Designing a nanobody against a HicB family antitoxin

The target is a bacterial HicB family antitoxin from a type II toxin-antitoxin system.

Target sequence: MSRTLSSLRYAILISYSEIDQGWLADVPDLAHCTAFGHSPREALDELERALAAWMQAAKNESKPIPEPRARFDIDQR

Starting nanobody, numbered sequentially along the chain: QVQLQESGGGLVQAGGSLRLSCAASGRTFSTNVTGWFRQAPGKEREFVAAISRFRGTTKYVDSVKGRFTISRDNSKNTVYLEMNSLKPEDTAVYYCGAQKASTPSLDLEEYYGYWGQGTQVTVSS

The predicted pose of the binder on its target:
């Protein structure tokens, strides 16, 4: 994949989950592309694997891959 | 390395309600999507409903929309299917499944890699 998180410019959200007692890494533009890890770094590493699987499934289903559109605006004024 | 156990099936009259439970054990944090499928005698197994662990996204087959509700209690690693206004056509063995990998689709059976043994739901007229 062209095909890593760093090369595709998707927004990535990493946050702590009290319920799961660990870190979630999510790509908001990609449906259900989320991973878990026991640290933020591990969650990001797992997200790379989830992205690879997600992209392969989308190709197999002949589904379009959404463009990166999600942004986190630090200053909205 | 995820095990799934269904419960809550039984016999109910048309118009009645049942709540199915799917309890997960093992490496449950490694699965994002849990869903329910059903298989009536002589038919192919069909998608009923699914929910994602982290975003809480749901999907339902059209024939159960408004009557069935899927929900998740992550602290108990359990997914529920509340079935209301049951019809004889809902009679089937209900299976809980979980997807092993991230995919864009909640409803494609081939993406479900873990399965329970099934629980019978029978709706009499």
């Amino acid at each position: 994949m062209s095909r890593t998180l760093s090369s595709l410019r998707y927004a990535i959200l990493i946050s702590y989950s009290e319920i799961d007692q660990g870190w979630l890494a999510d790509v908001p533009d990609l449906a259900h592309c989320t991973a878990f890890g026991h640290s933020p770094r591990e969650a990001l590493d797992e997200l790379e694997r989830a992205l690879a699987a997600w992209m392969q499934a989308a190709k197999n289903e002949s589904k379009p891959i959404p463009e990166p559109r999600a942004r986190f605006d630090i200053d909205q004024r | 390395q995820v095990q799934l156990q269904e419960s809550g099936g039984g016999l109910v009259q048309a118009g009645g309600s049942l709540r199915l439970s799917c309890a997960a054990s093992g490496r449950t944090f490694s699965t994002n999507v849990t869903g329910w499928f059903r298989q009536a005698p002589g038919k192919e197994r069909e998608f009923v409903a699914a929910i994602s662990r982290f975003r809480g996204t749901t999907k339902y087959v059209d024939s159960v929309k408004g009557r069935f509700t899927i929900s998740r209690d992550n602290s108990k690693n359990t997914v529920y299917l509340e079935m209301n206004s049951l019809k004889p056509e809902d009679t089937a063995v209900y299976y809980c499944g979980a997807q092993k990998a991230s995919t864009p689709s909640l409803d494609l059976e081939e993406y479900y890699g873990y399965w329970g043994q099934g629980t019978q739901v029978t709706v009499s007229s």

Every structure and every effect on binding here is a computer prediction, and none has been measured.

1. Does the nanobody attach better after Pro104Thr/Tyr111Asp in CDR3? No, it is predicted to attach less well, and the starting sequence remains the working design. Its Pro104 rests against the target's Trp54, Ala57, Ala58 and Lys63, while its Tyr111 touches Ala57 and hydrogen-bonds to Glu61. The variant cannot be placed reliably on the target. Losing two rings from a largely helical surface may hurt, as may bringing an acid near Glu61.

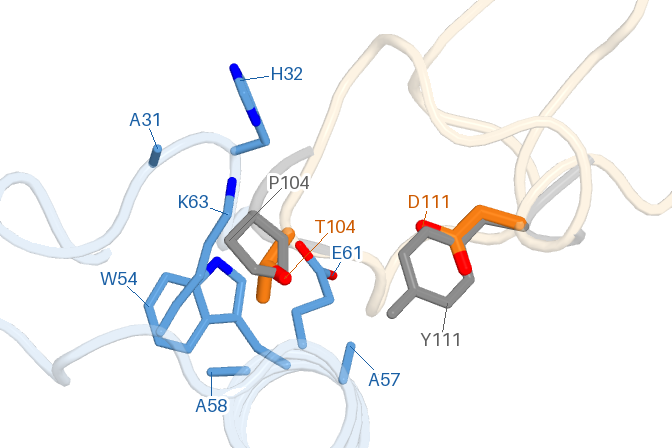
Pro104Thr/Tyr111Asp overlaid on the earlier pose near target Trp54, Ala57, Glu61 and Lys63, with old side chains gray, new ones orange and target residues blue. Here and below, any dashes link polar atoms that lie close in one sampled model; the text goes by what most predictions agree on, which may be fewer bonds.

2. Would Phe54Gln in CDR2 give the target a stronger partner? No, the prediction is an equivalent one, so the working design stands. The phenylalanine lies on the target's strand residues Leu24 and Thr34. Glutamine instead hydrogen-bonds to the target's Asp26 and His32 backbone, and the binder's Asn32 now touches Thr34. Polar contacts apparently make up for the lost hydrophobic ones.

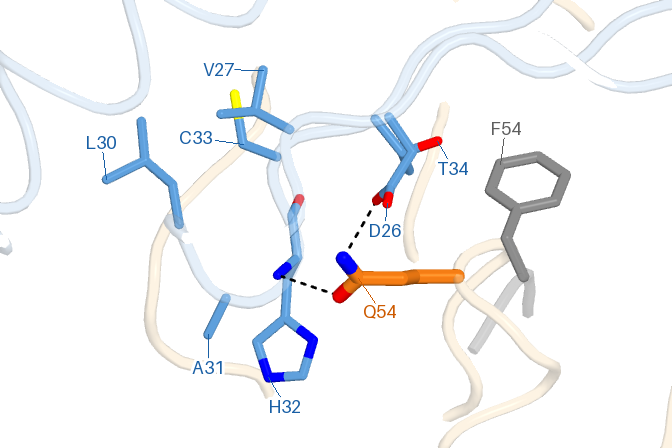
Phe54Gln with target Asp26, His32 and Thr34.

3. Is Thr28Pro/Ser52Asp a gain or a loss? The prediction suggests a gain, and this becomes the working design. In CDR2, Ser52 only grazes the target's His32, whereas aspartate sits against it and forms a hydrogen bond, a natural pairing of carboxylate and imidazole. The binder's Phe54 also reaches target Asp20. Position 28 makes no lasting contact either way, though proline might stiffen CDR1, so the credit cannot be divided.

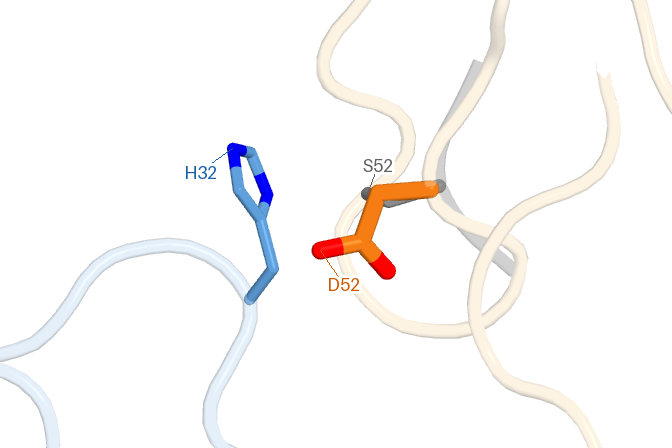
Ser52Asp beside target His32.

4. Should Asn32Tyr/Phe54Ile be avoided? Yes, predicted binding drops, and we keep the working design. In CDR1, tyrosine gives up asparagine's hydrogen bond to the target's His32 backbone, but bonds to Asp20 and lies against Leu24 and Phe36. The binder's Phe54 covers those three residues and Thr34, while isoleucine keeps only Leu24. The tyrosine seems to take over occupied ground without repaying what the pair loses.

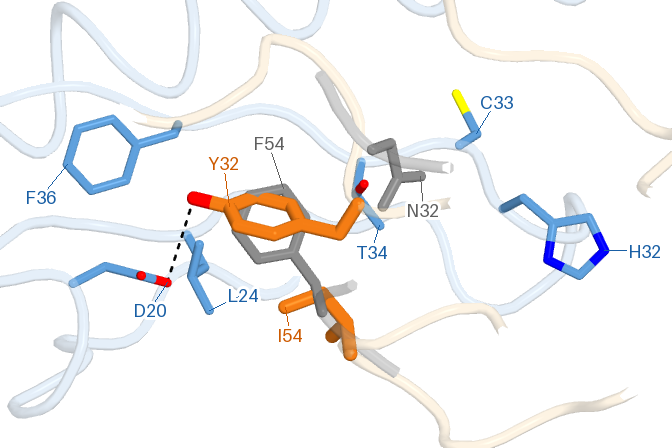
Asn32Tyr/Phe54Ile with target Asp20, Leu24, His32, Thr34 and Phe36.

5. Is Phe54Lys/Pro104Leu an upgrade? No, it is a large predicted downgrade and is dropped. The binder's Phe54 covers the target's strands around Leu24 and Phe36, and its Pro104 meets the helix around Trp54. With both replaced, no dependable pose emerges. Disturbing two separate patches at once may explain the size of the loss, but neither substitution can be blamed individually.

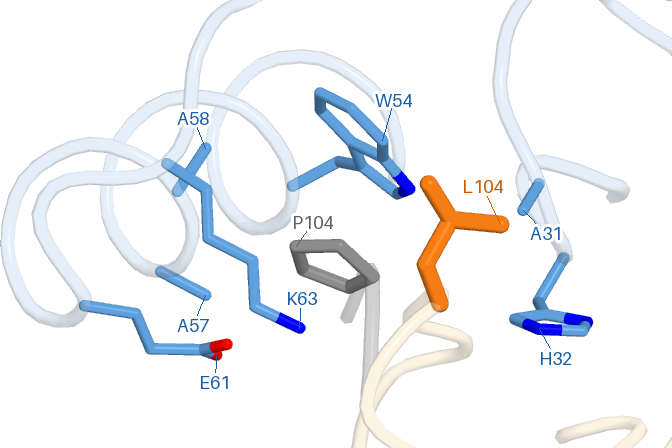
Pro104Leu overlaid on the earlier pose near target Trp54, Ala57, Ala58 and Lys63.

6. Does the binder hold on better with Pro104Gly? No, its modelled hold is weaker, so proline stays. Where the ring fits against the target's Trp54, Ala57, Ala58 and Lys63, glycine only skims the surface. The binder's Ser102 also loses its backbone hydrogen bond to Trp54, and a new contact between binder Phe29 and target Glu46 does not compensate. Proline probably supplies both a compact nonpolar surface and a fixed shape for CDR3.

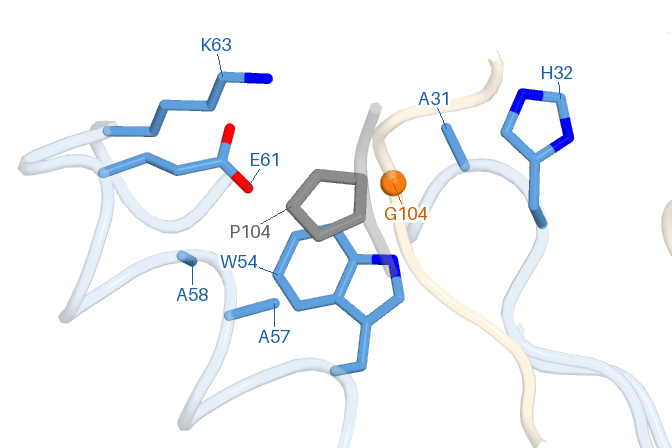
Pro104Gly with target Trp54, Ala57, Ala58 and Lys63.

7. Does Glu110Arg make a stronger partner for the target? Yes, a stronger one is predicted, and it joins the working design. The CDR3 glutamate has no stable contact, but arginine forms a salt bridge with the target's helical Glu61. The likely benefit is that a long, positive side chain complements an acid that the original residue could only repel.

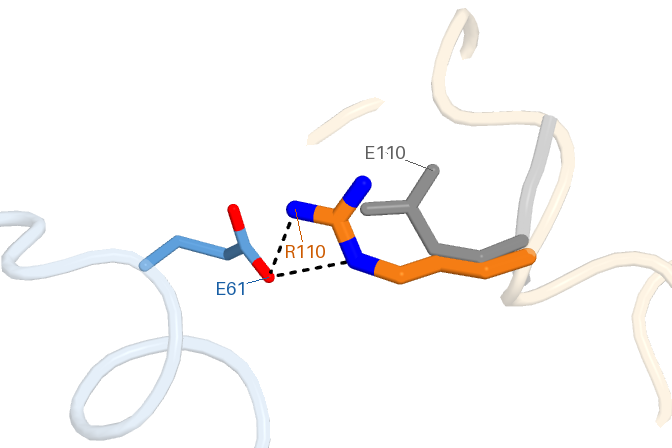
Glu110Arg beside target Glu61.

8. Would you call Ser105Arg a gain or a loss? It is a predicted loss, so serine is retained. This CDR3 serine hydrogen-bonds to the target's Lys63. Arginine presses against that lysine, bringing two positive charges together, and the binder's Thr57 loses contact with target His32. Repulsion and extra bulk are both plausible costs.

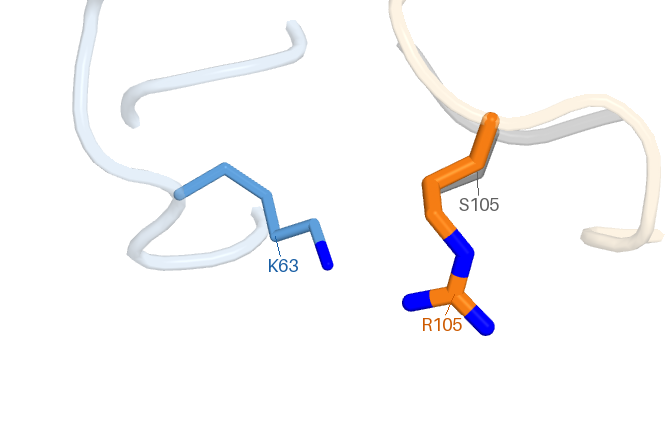
Ser105Arg beside target Lys63.

9. Should we steer clear of Phe29His/Ser102Gly? No, the pair boosts predicted binding and is carried forward. In CDR1, histidine keeps phenylalanine's contact with target Phe36 and adds Asp20. In CDR3, glycine gives up serine's hydrogen bond to the target's His32 backbone, and binder Pro104 leaves Ala57. However, binder Asn32 gains a bond to the target's Thr34 backbone, Arg53 forms a salt bridge with Asp20, and Ala101 meets Ala50. The loops appear to settle differently, through either substitution or both.

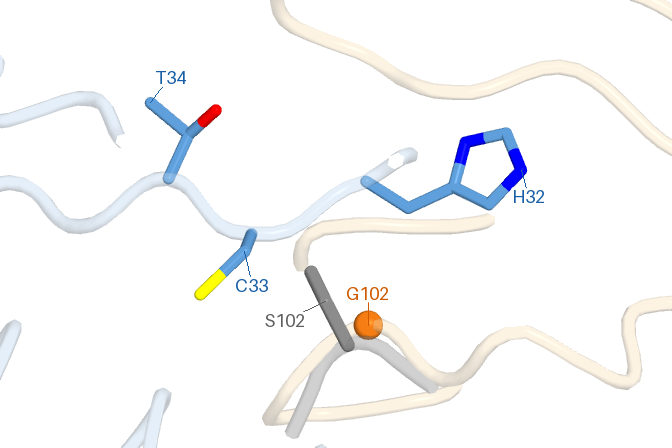
Ser102Gly with target His32, Cys33 and Thr34.

10. Is Asn32Thr/Thr103Met an upgrade? No, it is a computed downgrade, and the working design is unchanged. Threonine at binder position 32 loses the hydrogen bond to the target's Thr34 backbone. Methionine in CDR3 brushes several residues, where Thr103 sits firmly on target Ala57. Binder Gly102 gains a backbone bond to Trp54 and Pro104 regains Ala57, but contacts with target Ala31, Ala50 and Lys63 disappear. The overall fit seems looser.

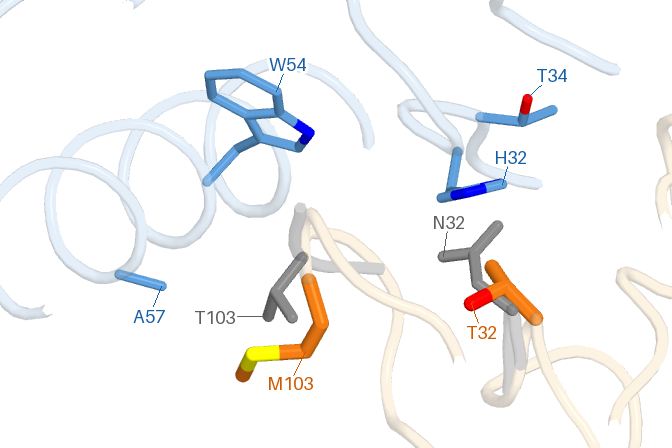
Asn32Thr/Thr103Met with target His32, Thr34, Trp54 and Ala57.

11. Does Ser105Trp help the nanobody attach? No, attachment is expected to worsen, so we keep serine. It now makes only glancing contact with the target's Glu61 and Lys63, while tryptophan lies against both, plus Ala57 and Ala58. The added contacts do not explain the loss. Since arginine also fares worse here, this position may simply prefer a small residue.

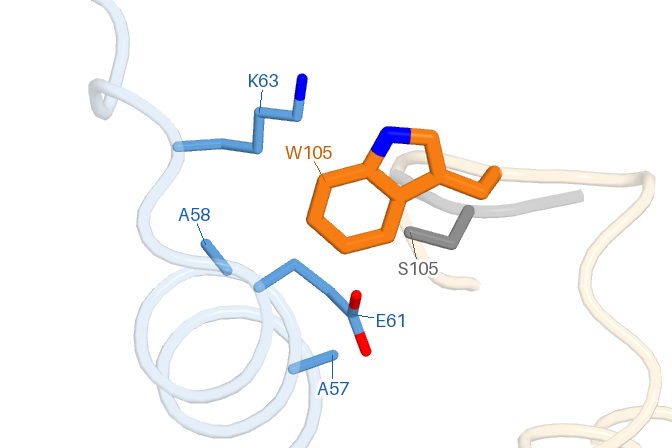
Ser105Trp with target Ala57, Ala58, Glu61 and Lys63.

12. Does the target gain a stronger partner from His29Tyr/Gly102Ser? No, the predicted partner is weaker and is set aside. Tyrosine keeps histidine's contact with target Phe36 but loses Asp20. Serine, unlike glycine, hydrogen-bonds to the backbones of target His32 and Trp54 and touches Ala50, which binder Ala101 now leaves. Those extra bonds do not rescue the pair, hinting that reaching Asp20, or having glycine's flexibility, matters more.

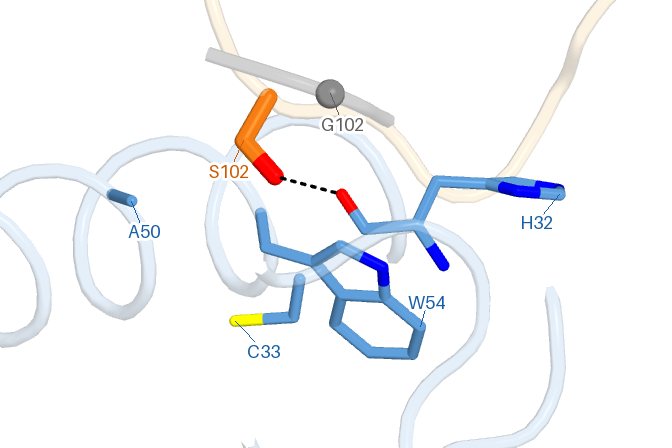
Gly102Ser with target His32, Ala50 and Trp54.

13. Is Asn32His/Val33Pro in CDR1 a gain or a loss? Seemingly neither: the prediction is a wash, and the working design stands. The new histidine loses asparagine's bond to the target's Thr34 backbone, and proline, like valine, hardly reaches the target's His32. Binder Ser30 now hydrogen-bonds to Asp20, and Thr31 meets Thr34 and Ala35, while Arg53 loses its salt bridge and Thr57 its contact with target His32. One set of contacts apparently substitutes for another.

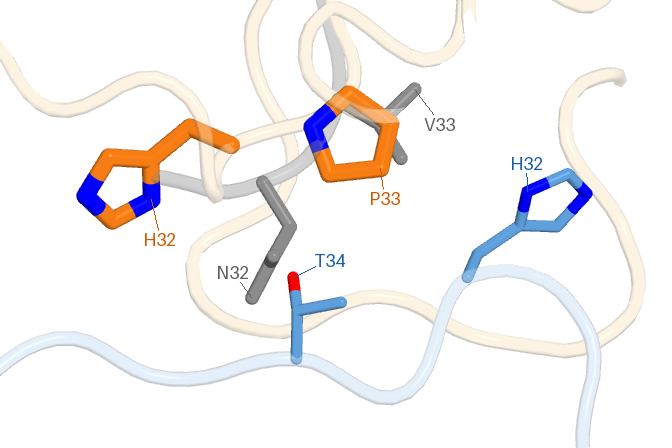
Asn32His/Val33Pro with target His32 and Thr34.

14. Is Phe54Leu/Pro104Tyr one to avoid? Yes, modelled binding falls, so neither is kept. Leucine touches target Asp26 and Thr34 but abandons Leu24 and Phe36. Tyrosine retains proline's contacts with target Trp54 and Lys63 but misses Ala58. Although binder Asn32 gains contacts with Thr34, Arg55 loses its hydrogen bonds to the backbones of target Val27 and Leu30. The damage may therefore extend beyond the substituted positions.

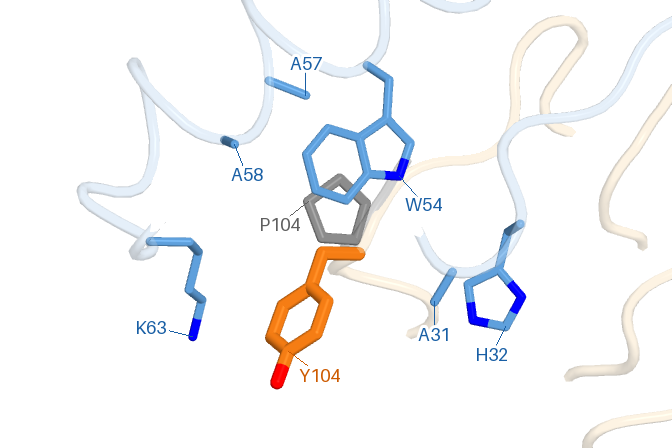
Pro104Tyr with target Trp54, Ala58 and Lys63.

15. Is His29Arg an upgrade? Yes, it is a predicted upgrade and enters the working design. Arginine preserves histidine's contacts with target Asp20 and Phe36 and adds a hydrogen bond to the Asp20 backbone. Its length probably lets it lie along the aromatic ring while its polar tip reaches the loop, which neither phenylalanine nor tyrosine does here.

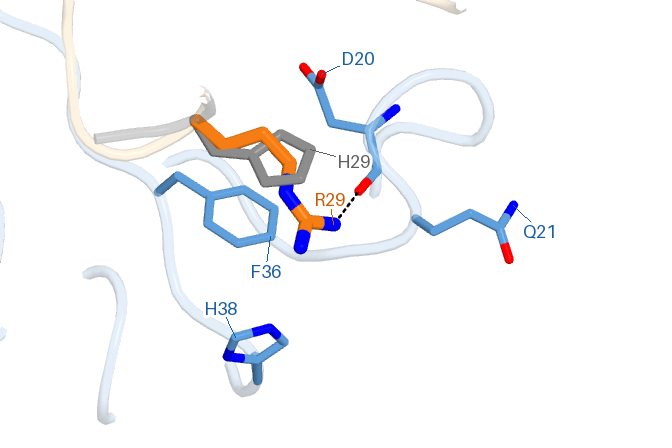
His29Arg with target Asp20, Gln21, Phe36 and His38.

16. Does the binder attach better after Arg53His/Arg55Trp in CDR2? No, it is predicted to attach less well, and both arginines stay. Arg53 forms a salt bridge with target Asp20, whereas histidine finds no consistent partner. Arg55 pairs with target Asp26 and bonds to the backbones of Val27 and Leu30. Tryptophan contacts and hydrogen-bonds to Asp26 and Thr34, but that evidently falls short of replacing two salt bridges and the backbone bonds.

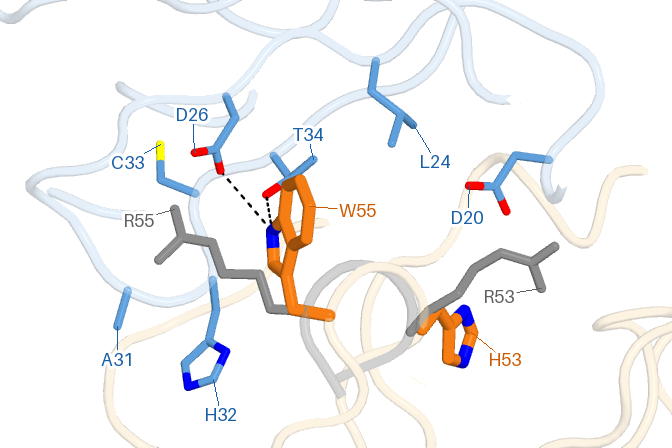
Arg53His/Arg55Trp with target Asp20, Asp26 and Thr34.

The best design overall comes from variant 15 and differs from the start by Thr28Pro/Phe29Arg/Ser52Asp/Ser102Gly/Glu110Arg. It is predicted to bind far better than the starting nanobody, with a confidently modelled interface.

Final sequence: QVQLQESGGGLVQAGGSLRLSCAASGRPRSTNVTGWFRQAPGKEREFVAAIDRFRGTTKYVDSVKGRFTISRDNSKNTVYLEMNSLKPEDTAVYYCGAQKAGTPSLDLERYYGYWGQGTQVTVSS

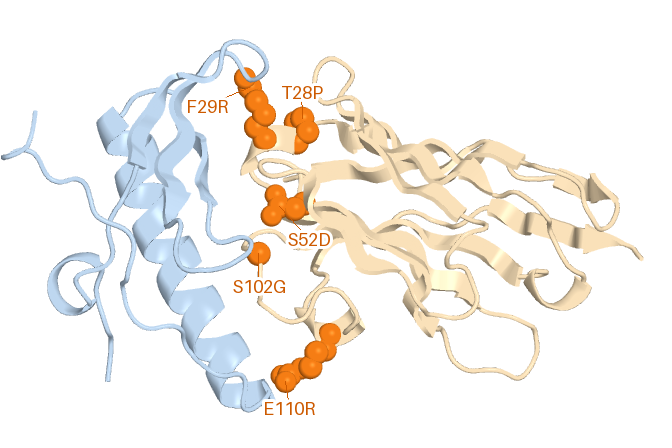
The final complex, with the target pale blue, the binder pale orange and the side chains that differ from the start as orange spheres.

What, then, does this target want? The predictions favor arginines facing its acidic residues: binder positions 53 and 55 for Asp20 and Asp26, position 110 for Glu61, and position 29 along Phe36 and the Asp20 backbone. Around the target's His32, they favor a hydrogen-bond acceptor such as Asp52, supported by the binder's Asn32, Thr57 and Leu106. Binder Phe54 covers the strands, although glutamine does about as well.

Against the target's helix, the favored arrangement is a compact CDR3 tip of Ala101, Gly102, Thr103 and Pro104, with Leu108 and Tyr111 beside Glu61. The predictions argue against replacing Pro104, removing both CDR2 arginines, or placing a bulky residue at position 105, whether aromatic or positively charged, next to the target's Lys63.